# Matching a nanobody to a mixed surface on a DUF3764 protein

The target was a DUF3764 domain-containing protein from unclassified Synechococcus, and the binder was a nanobody. The chosen site poses a mixed chemical problem. Small hydrophobic patches lie beside acidic and basic side chains, and stretches of backbone carry polar groups that need hydrogen-bonding partners. A binder has to cover the greasy parts without burying charge or leaving those polar groups unsatisfied. Everything below, structures and outcomes alike, was computed by modelling the complexes and judging their interfaces; nothing was measured.

Target sequence: MSVLVMTVTTVITLKINVPFSEWVKSFDSDLGAQRHAEFGIKPLYRGVSKADRSKIVVIHQAPEGAADAFIQKYGEWISSHGVDLSTAEVGEWLEE

Starting nanobody sequence: EVQLVESGGGLVQAGGSLRLSCVASGIIISYQPMAWYRQPPGNERDWVATITSDSTYYADSVKGRFTVSRDNAKNTLYLQMNSLEPEDTATYYCWDPVTDIWGQGTLVTVSS

Residues are numbered sequentially along each chain, not by an antibody scheme. In the starting model, the binder's Y57 and T52 lay over the target's G40, with Y57 also reaching A37 and K42. The binder's T50 and Y37 hydrogen-bonded to E38, S55 did so to K42, and P33 sat against P63. From CDR3, W95 and P97 covered F39. This design was the first baseline.

## Y57H

The effect of Y57H on predicted binding was strongly negative, so the baseline stood. Y57, in CDR2, had packed against the target's A37, G40 and K42. The mutant gave no reliable placement for H57, so its contacts cannot be read. Histidine's ring is smaller and more polar than tyrosine's, which probably suited this surface less well.

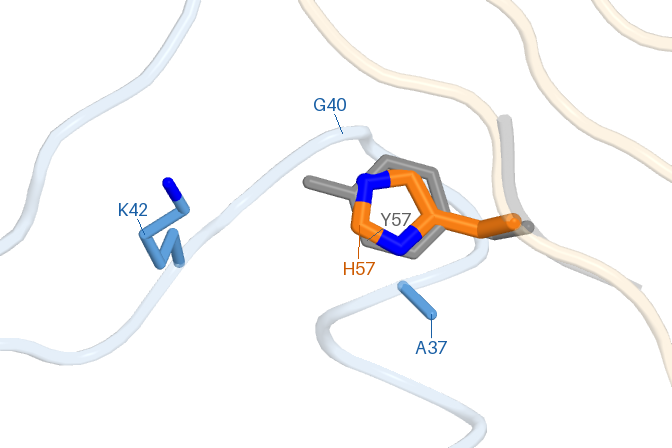
Close-up of Y57H beside target residues A37, G40 and K42, with the old side chain in gray, the new one in orange and the target in blue. These views use one predicted model apiece and draw its polar contacts as dashes; the text follows the consensus of the predictions, so the two can differ.

## T50L

The T50L mutant showed much poorer predicted binding, and the baseline was kept. The side chain of T50, in CDR2, had hydrogen-bonded to the backbone of the target's E38 and packed against that residue. Leucine has no hydroxyl and cannot make that bond, a likely reason for the loss, although the mutant's own interface was not confidently modelled.

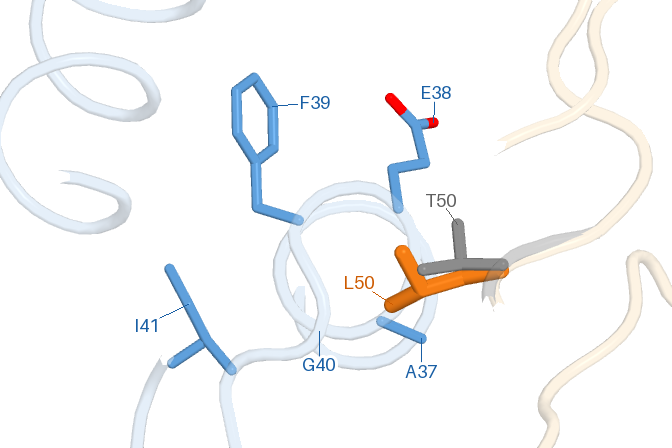
T50L laid onto the baseline's pose, near target residues A37, E38, F39, G40 and I41.

## D54N

With D54N, the binder was predicted to hold the target far less firmly, and the baseline did not change. D54, in CDR2, had made no steady contact with the target, and N54 could not be placed with confidence, so contacts do not explain the result. Asparagine is close to aspartate in size but uncharged; the lost negative charge may matter with the target's K42 nearby.

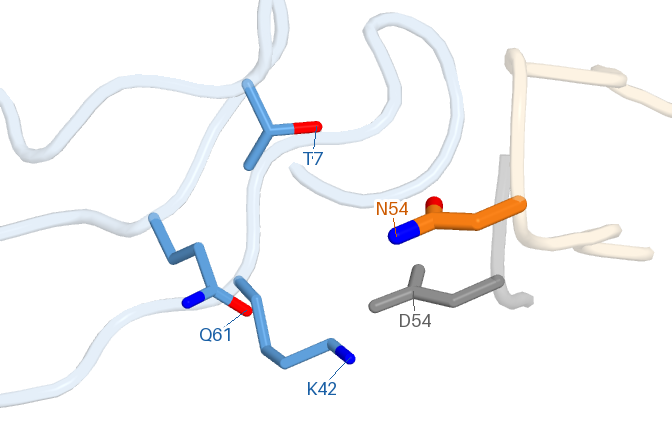
Close-up of D54N with target residues T7, K42 and Q61.

## G26R/Y57N

With G26R/Y57N in place, predicted binding fell, and neither mutation was carried forward. G26, in CDR1, had no steady target contact, whereas Y57 covered A37, G40 and K42. Neither new side chain had a trustworthy position. Asparagine lacks a ring to cover that patch, which may have contributed, but the double mutant cannot separate the two changes.

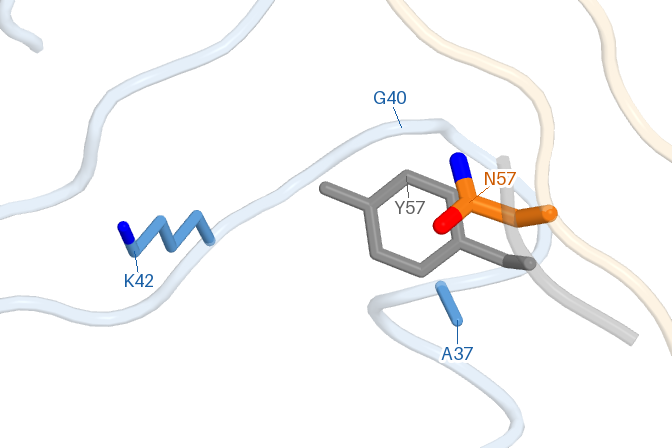
Close-up of the Y57N mutation with target residues A37, G40 and K42.

## Q32H

Given Q32H, the model would expect binding that is improved, and this mutant became the new baseline. Q32, in CDR1, had only brushed the target's V3. H32 instead packed against V5. A plausible reason is that the histidine ring offers a hydrophobic valine a better surface than glutamine's polar amide.

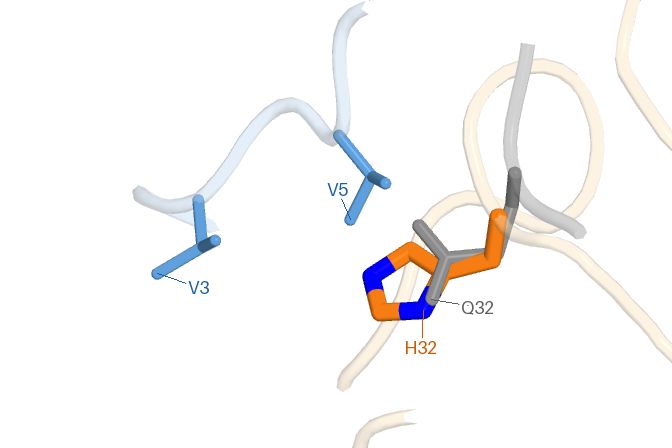
Close-up of Q32H with target residues V3 and V5.

## Y57K

Computationally, the binder carrying Y57K bound far less favorably than the baseline, which stayed the Q32H design. There, Y57 packed against the target's A37 and G40. The pose of K57 was too uncertain to interpret. Lysine replaces an aromatic ring with a flexible, positively charged chain, probably a poor choice close to the target's own K42.

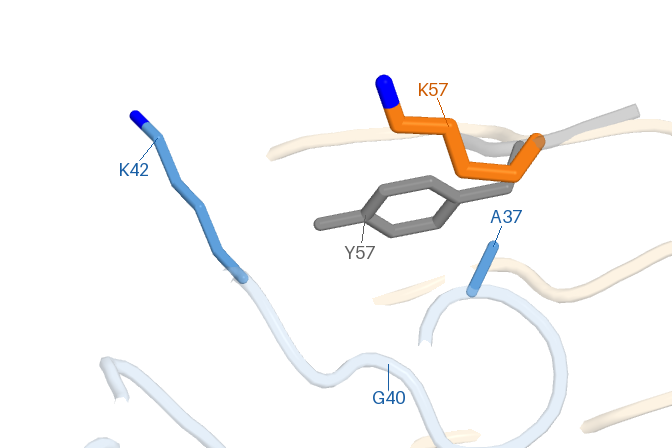
Close-up of Y57K with target residues A37, G40 and K42.

## Y31D

The effect of Y31D on predicted binding was negative, and the baseline was retained. Y31, in CDR1, had packed against the target's L4, and D31 still touched that leucine. The contact survived in name, but a short, charged side chain is a weaker partner for leucine than a tyrosine ring, which may account for the drop.

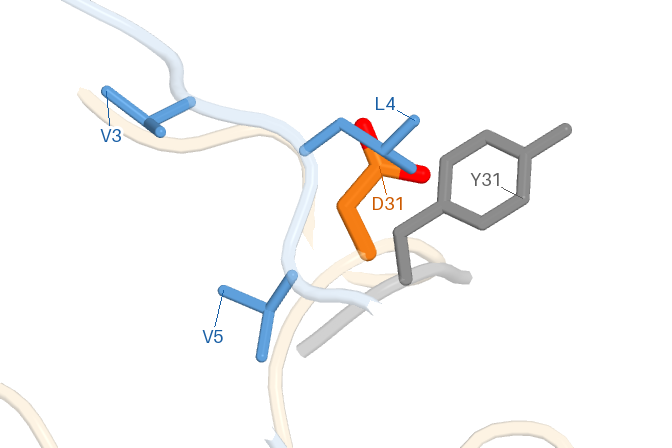
Close-up of Y31D with target residues V3, L4 and V5.

## P97R

The P97R mutant showed much better predicted binding and became the baseline, now carrying H32 and R97. P97, in CDR3, had packed against the target's F39. The side chain of R97 instead hydrogen-bonded to the backbone of E64 and packed against G65. Arginine can form hydrogen bonds that proline's side chain cannot, a likely part of the gain.

The rest of the interface shifted too. H32 moved from V5 to S2, T52 packed against P63, and the backbone of D60 hydrogen-bonded to Q34. In exchange, Y37 lost its bond to K73 and W47 its contact with Q34.

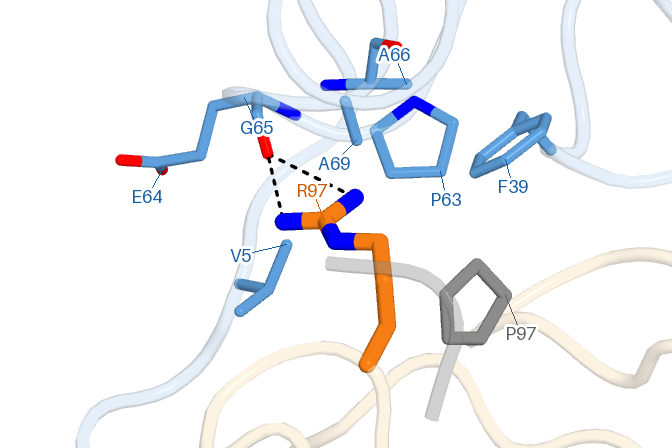
Close-up of P97R with target residues V5, F39, P63, E64, G65, A66 and A69.

## G26Y/T50R

With G26Y/T50R, the binder was predicted to hold the target far less firmly, so the baseline remained. G26 had only grazed the target's M1 and S2, while the side chain of T50 hydrogen-bonded to the backbone of E38. Neither replacement was confidently placed. Arginine can hydrogen-bond, but it is much larger than threonine and may not have fitted; the share owed to G26Y is unknown.

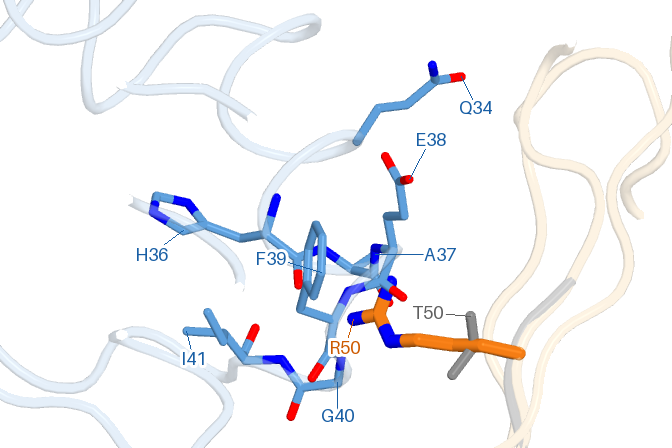
T50R laid onto the baseline's pose, near target residues Q34, H36, A37, E38, F39, G40 and I41.

## T50V

With T50V in place, predicted binding fell sharply, and the baseline held. This is an informative swap, because valine closely matches threonine in size and shape but has a methyl group where threonine has its hydroxyl. Without that hydroxyl, the side chain could not hydrogen-bond to the backbone of the target's E38. That is the likeliest reason for the loss, though V50 itself lacked a dependable pose.

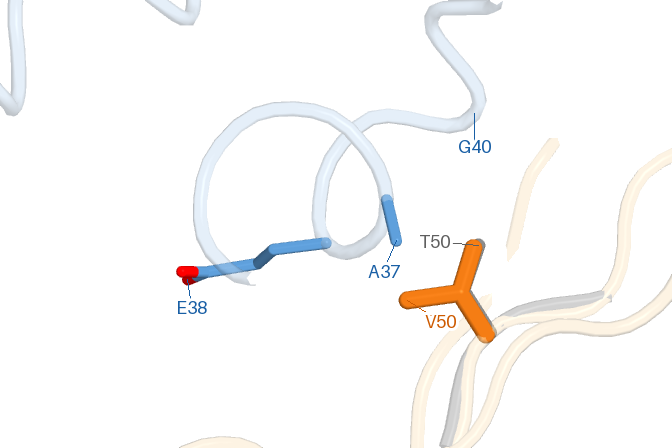
T50V laid onto the baseline's pose, near target residues A37, E38 and G40.

## D54G/S55N

Given D54G/S55N, the model would expect binding that is greatly diminished, and the baseline was unchanged. D54 had lightly touched the target's T7 and K42, and its neighbor S55 hydrogen-bonded to K42. The new residues could not be positioned reliably. Glycine removes a negative charge near a lysine, which may have hurt, but the result cannot be divided between the two mutations.

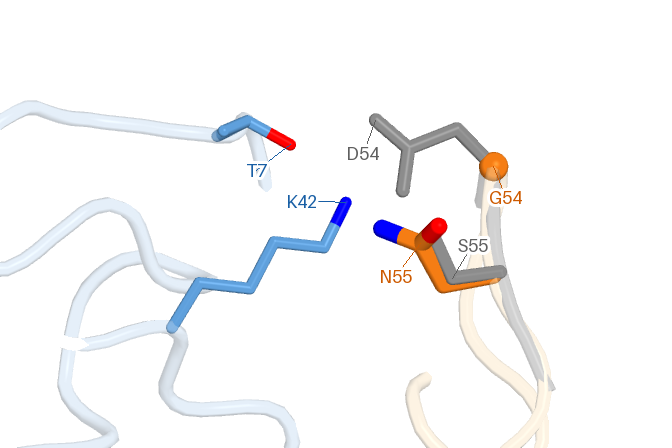
D54G/S55N laid onto the baseline's pose, near target residues T7 and K42.

## P33F

Computationally, the binder carrying P33F bound far less favorably than the baseline, which was kept. P33, in CDR1, had packed against the target's V5 and P63. No clear placement emerged for F33. Phenylalanine is hydrophobic as well, so its greater bulk is the more likely problem.

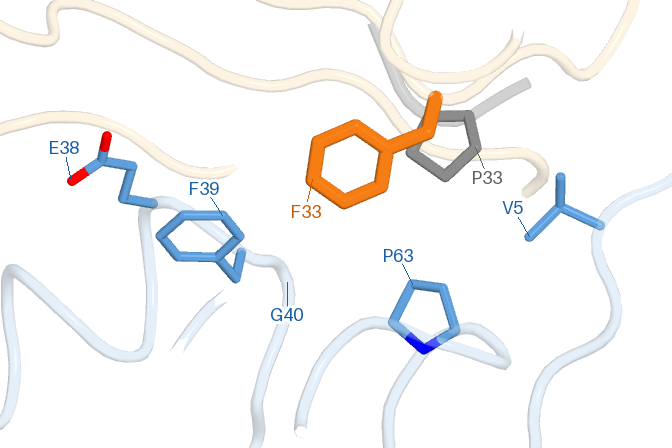
Close-up of P33F with target residues V5, E38, F39, G40 and P63.

## R97V

The effect of R97V on predicted binding was negative, and R97 stayed in the baseline. The side chain of R97 had hydrogen-bonded to the backbone of the target's E64 and packed against G65. V97 packed against F39 instead. Valine's side chain cannot hydrogen-bond, which probably outweighed the hydrophobic contact it made.

Around it, H32 returned from S2 to V5, W47 regained Q34, and the binder's V98 packed against V5. D60 lost both its backbone hydrogen bond to Q34 and its packing there.

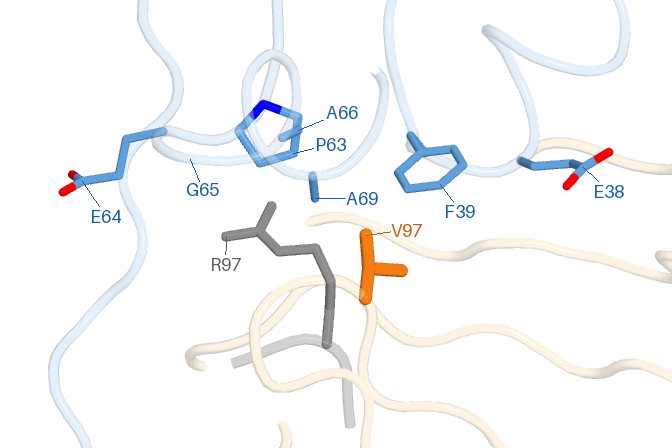
Close-up of R97V with target residues E38, F39, P63, E64, G65, A66 and A69.

## Y31L/D54N

The Y31L/D54N mutant showed much poorer predicted binding, leaving the baseline in place. Y31 had packed against the target's S2, V3 and L4, with a backbone-to-backbone hydrogen bond to V5; D54 made only slight contact with T7 and K42. The mutant's interface was not resolved confidently. D54N alone had been strongly unfavorable in the starting design, so this result says little about leucine at position 31.

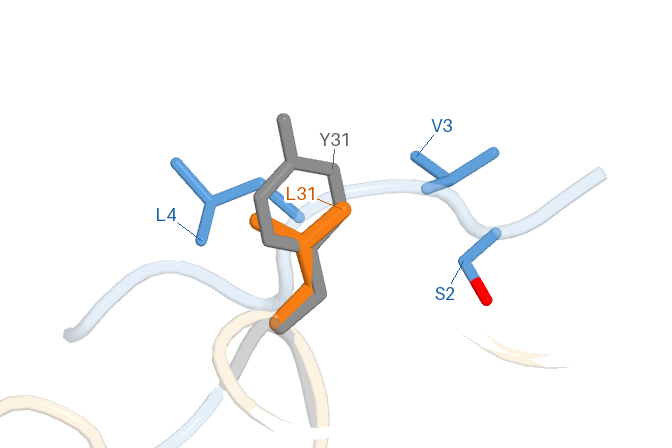
Y31L laid onto the baseline's pose, near target residues S2, V3 and L4.

## T50S

With T50S, the binder was predicted to hold the target far less firmly, and the baseline stood. Serine keeps the hydroxyl that T50 used to hydrogen-bond to the backbone of the target's E38, but it lacks threonine's methyl group. The hydroxyl alone was apparently not enough, and the missing methyl is the likely cause. S50 had no confident position that could show how.

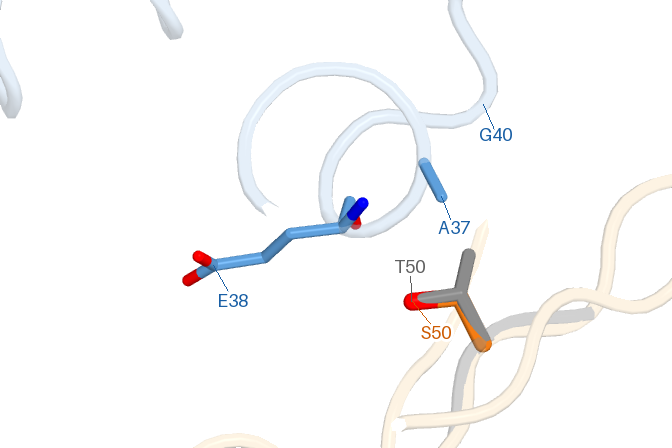
T50S laid onto the baseline's pose, near target residues A37, E38 and G40.

## Y57F/W95I

With Y57F/W95I in place, predicted binding rose, and both mutations entered the baseline. F57 kept the contacts of Y57 with the target's A37, G40 and K42, so the ring evidently did not need its hydroxyl to make them. In CDR3, W95 had barely met F39, and I95 made no steady contact. Meanwhile, R97 exchanged E64 and G65 for a side-chain hydrogen bond to the backbone of E38 and packing against F39. The gain belongs to the pair; neither mutation was tested alone.

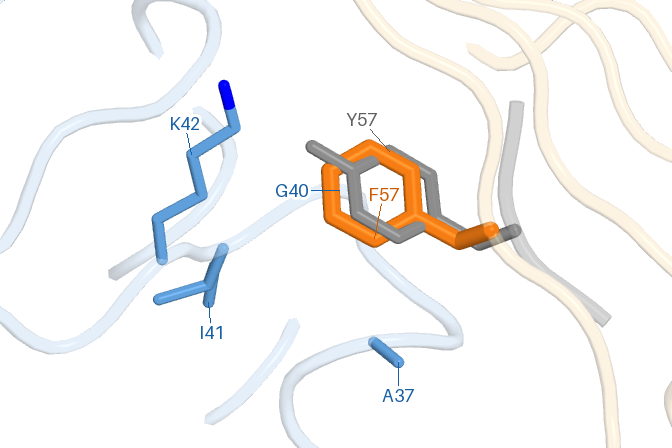
Close-up of the Y57F mutation with target residues A37, G40, I41 and K42.

## P33I/D54L

Given P33I/D54L, the model would expect binding that is greatly diminished, so the baseline was not replaced. P33 had packed against the target's V5 and P63, and D54 had slightly touched T7 and K42. Neither new side chain was placed convincingly. Leucine cannot supply aspartate's negative charge near K42, a possible factor, but the separate effect of P33I remains unknown.

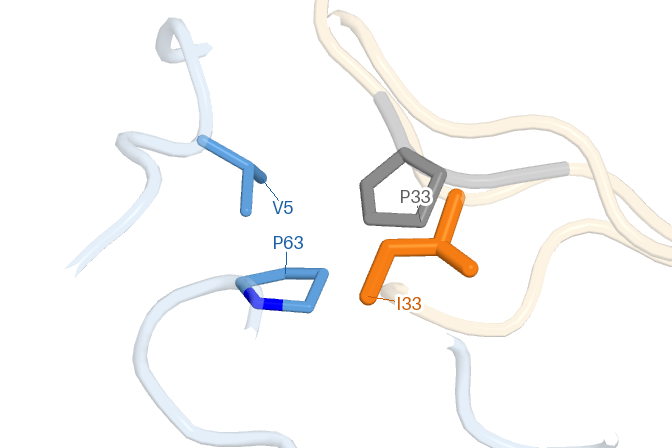
Close-up of the P33I mutation with target residues V5 and P63.

## The final design

The best design overall was the Y57F/W95I mutant, which also carried Q32H and P97R. Its predicted binding was far better than that of the starting nanobody, and its interface was modelled with confidence.

Final nanobody sequence: EVQLVESGGGLVQAGGSLRLSCVASGIIISYHPMAWYRQPPGNERDWVATITSDSTFYADSVKGRFTVSRDNAKNTLYLQMNSLEPEDTATYYCIDRVTDIWGQGTLVTVSS

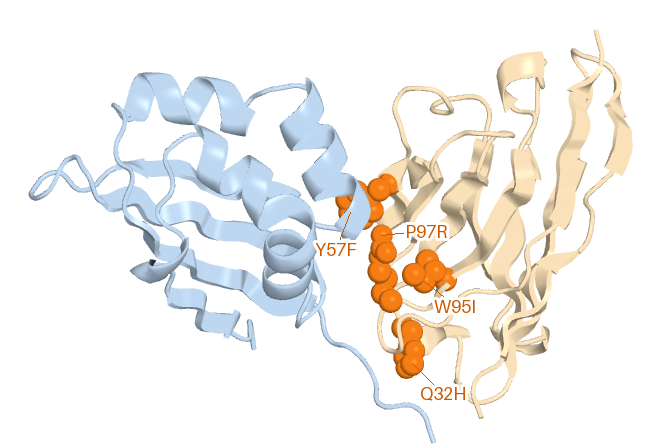
The whole final complex, with the target in pale blue, the binder in pale orange and the side chains that differ from the start as orange spheres.

## What this target wants from a binder

The predictions favor a compact CDR2 anchor. At position 50, threonine looks hard to replace: leucine, valine and serine each failed alone, which suggests that both its hydroxyl, bonded to the backbone of E38, and its methyl group matter. At position 57, a phenylalanine or tyrosine ring suits the patch formed by A37, G40 and K42. Histidine and lysine are best avoided there, and asparagine probably is too, though it was tried only alongside G26R.

Position 97 favors arginine over proline or valine. Its side chain found backbone hydrogen-bonding partners in both poses it adopted, first at E64 and then at E38. In CDR1, histidine is preferred to glutamine at 32, proline to bulky phenylalanine at 33, and tyrosine to aspartate at 31, beside S2, V3 and L4.

Aspartate at 54 is worth keeping despite its sparse contacts, since even asparagine was predicted to be costly. S55 bonds to K42 and seems sensible to retain, but its only replacement came together with D54G. The separate effects of W95I and of the changes at G26 also remain open. Y37 and W47 at E38, S53 at T7, and D60 at Q34 complete the final interface; none was varied, so their importance is inferred from contacts alone.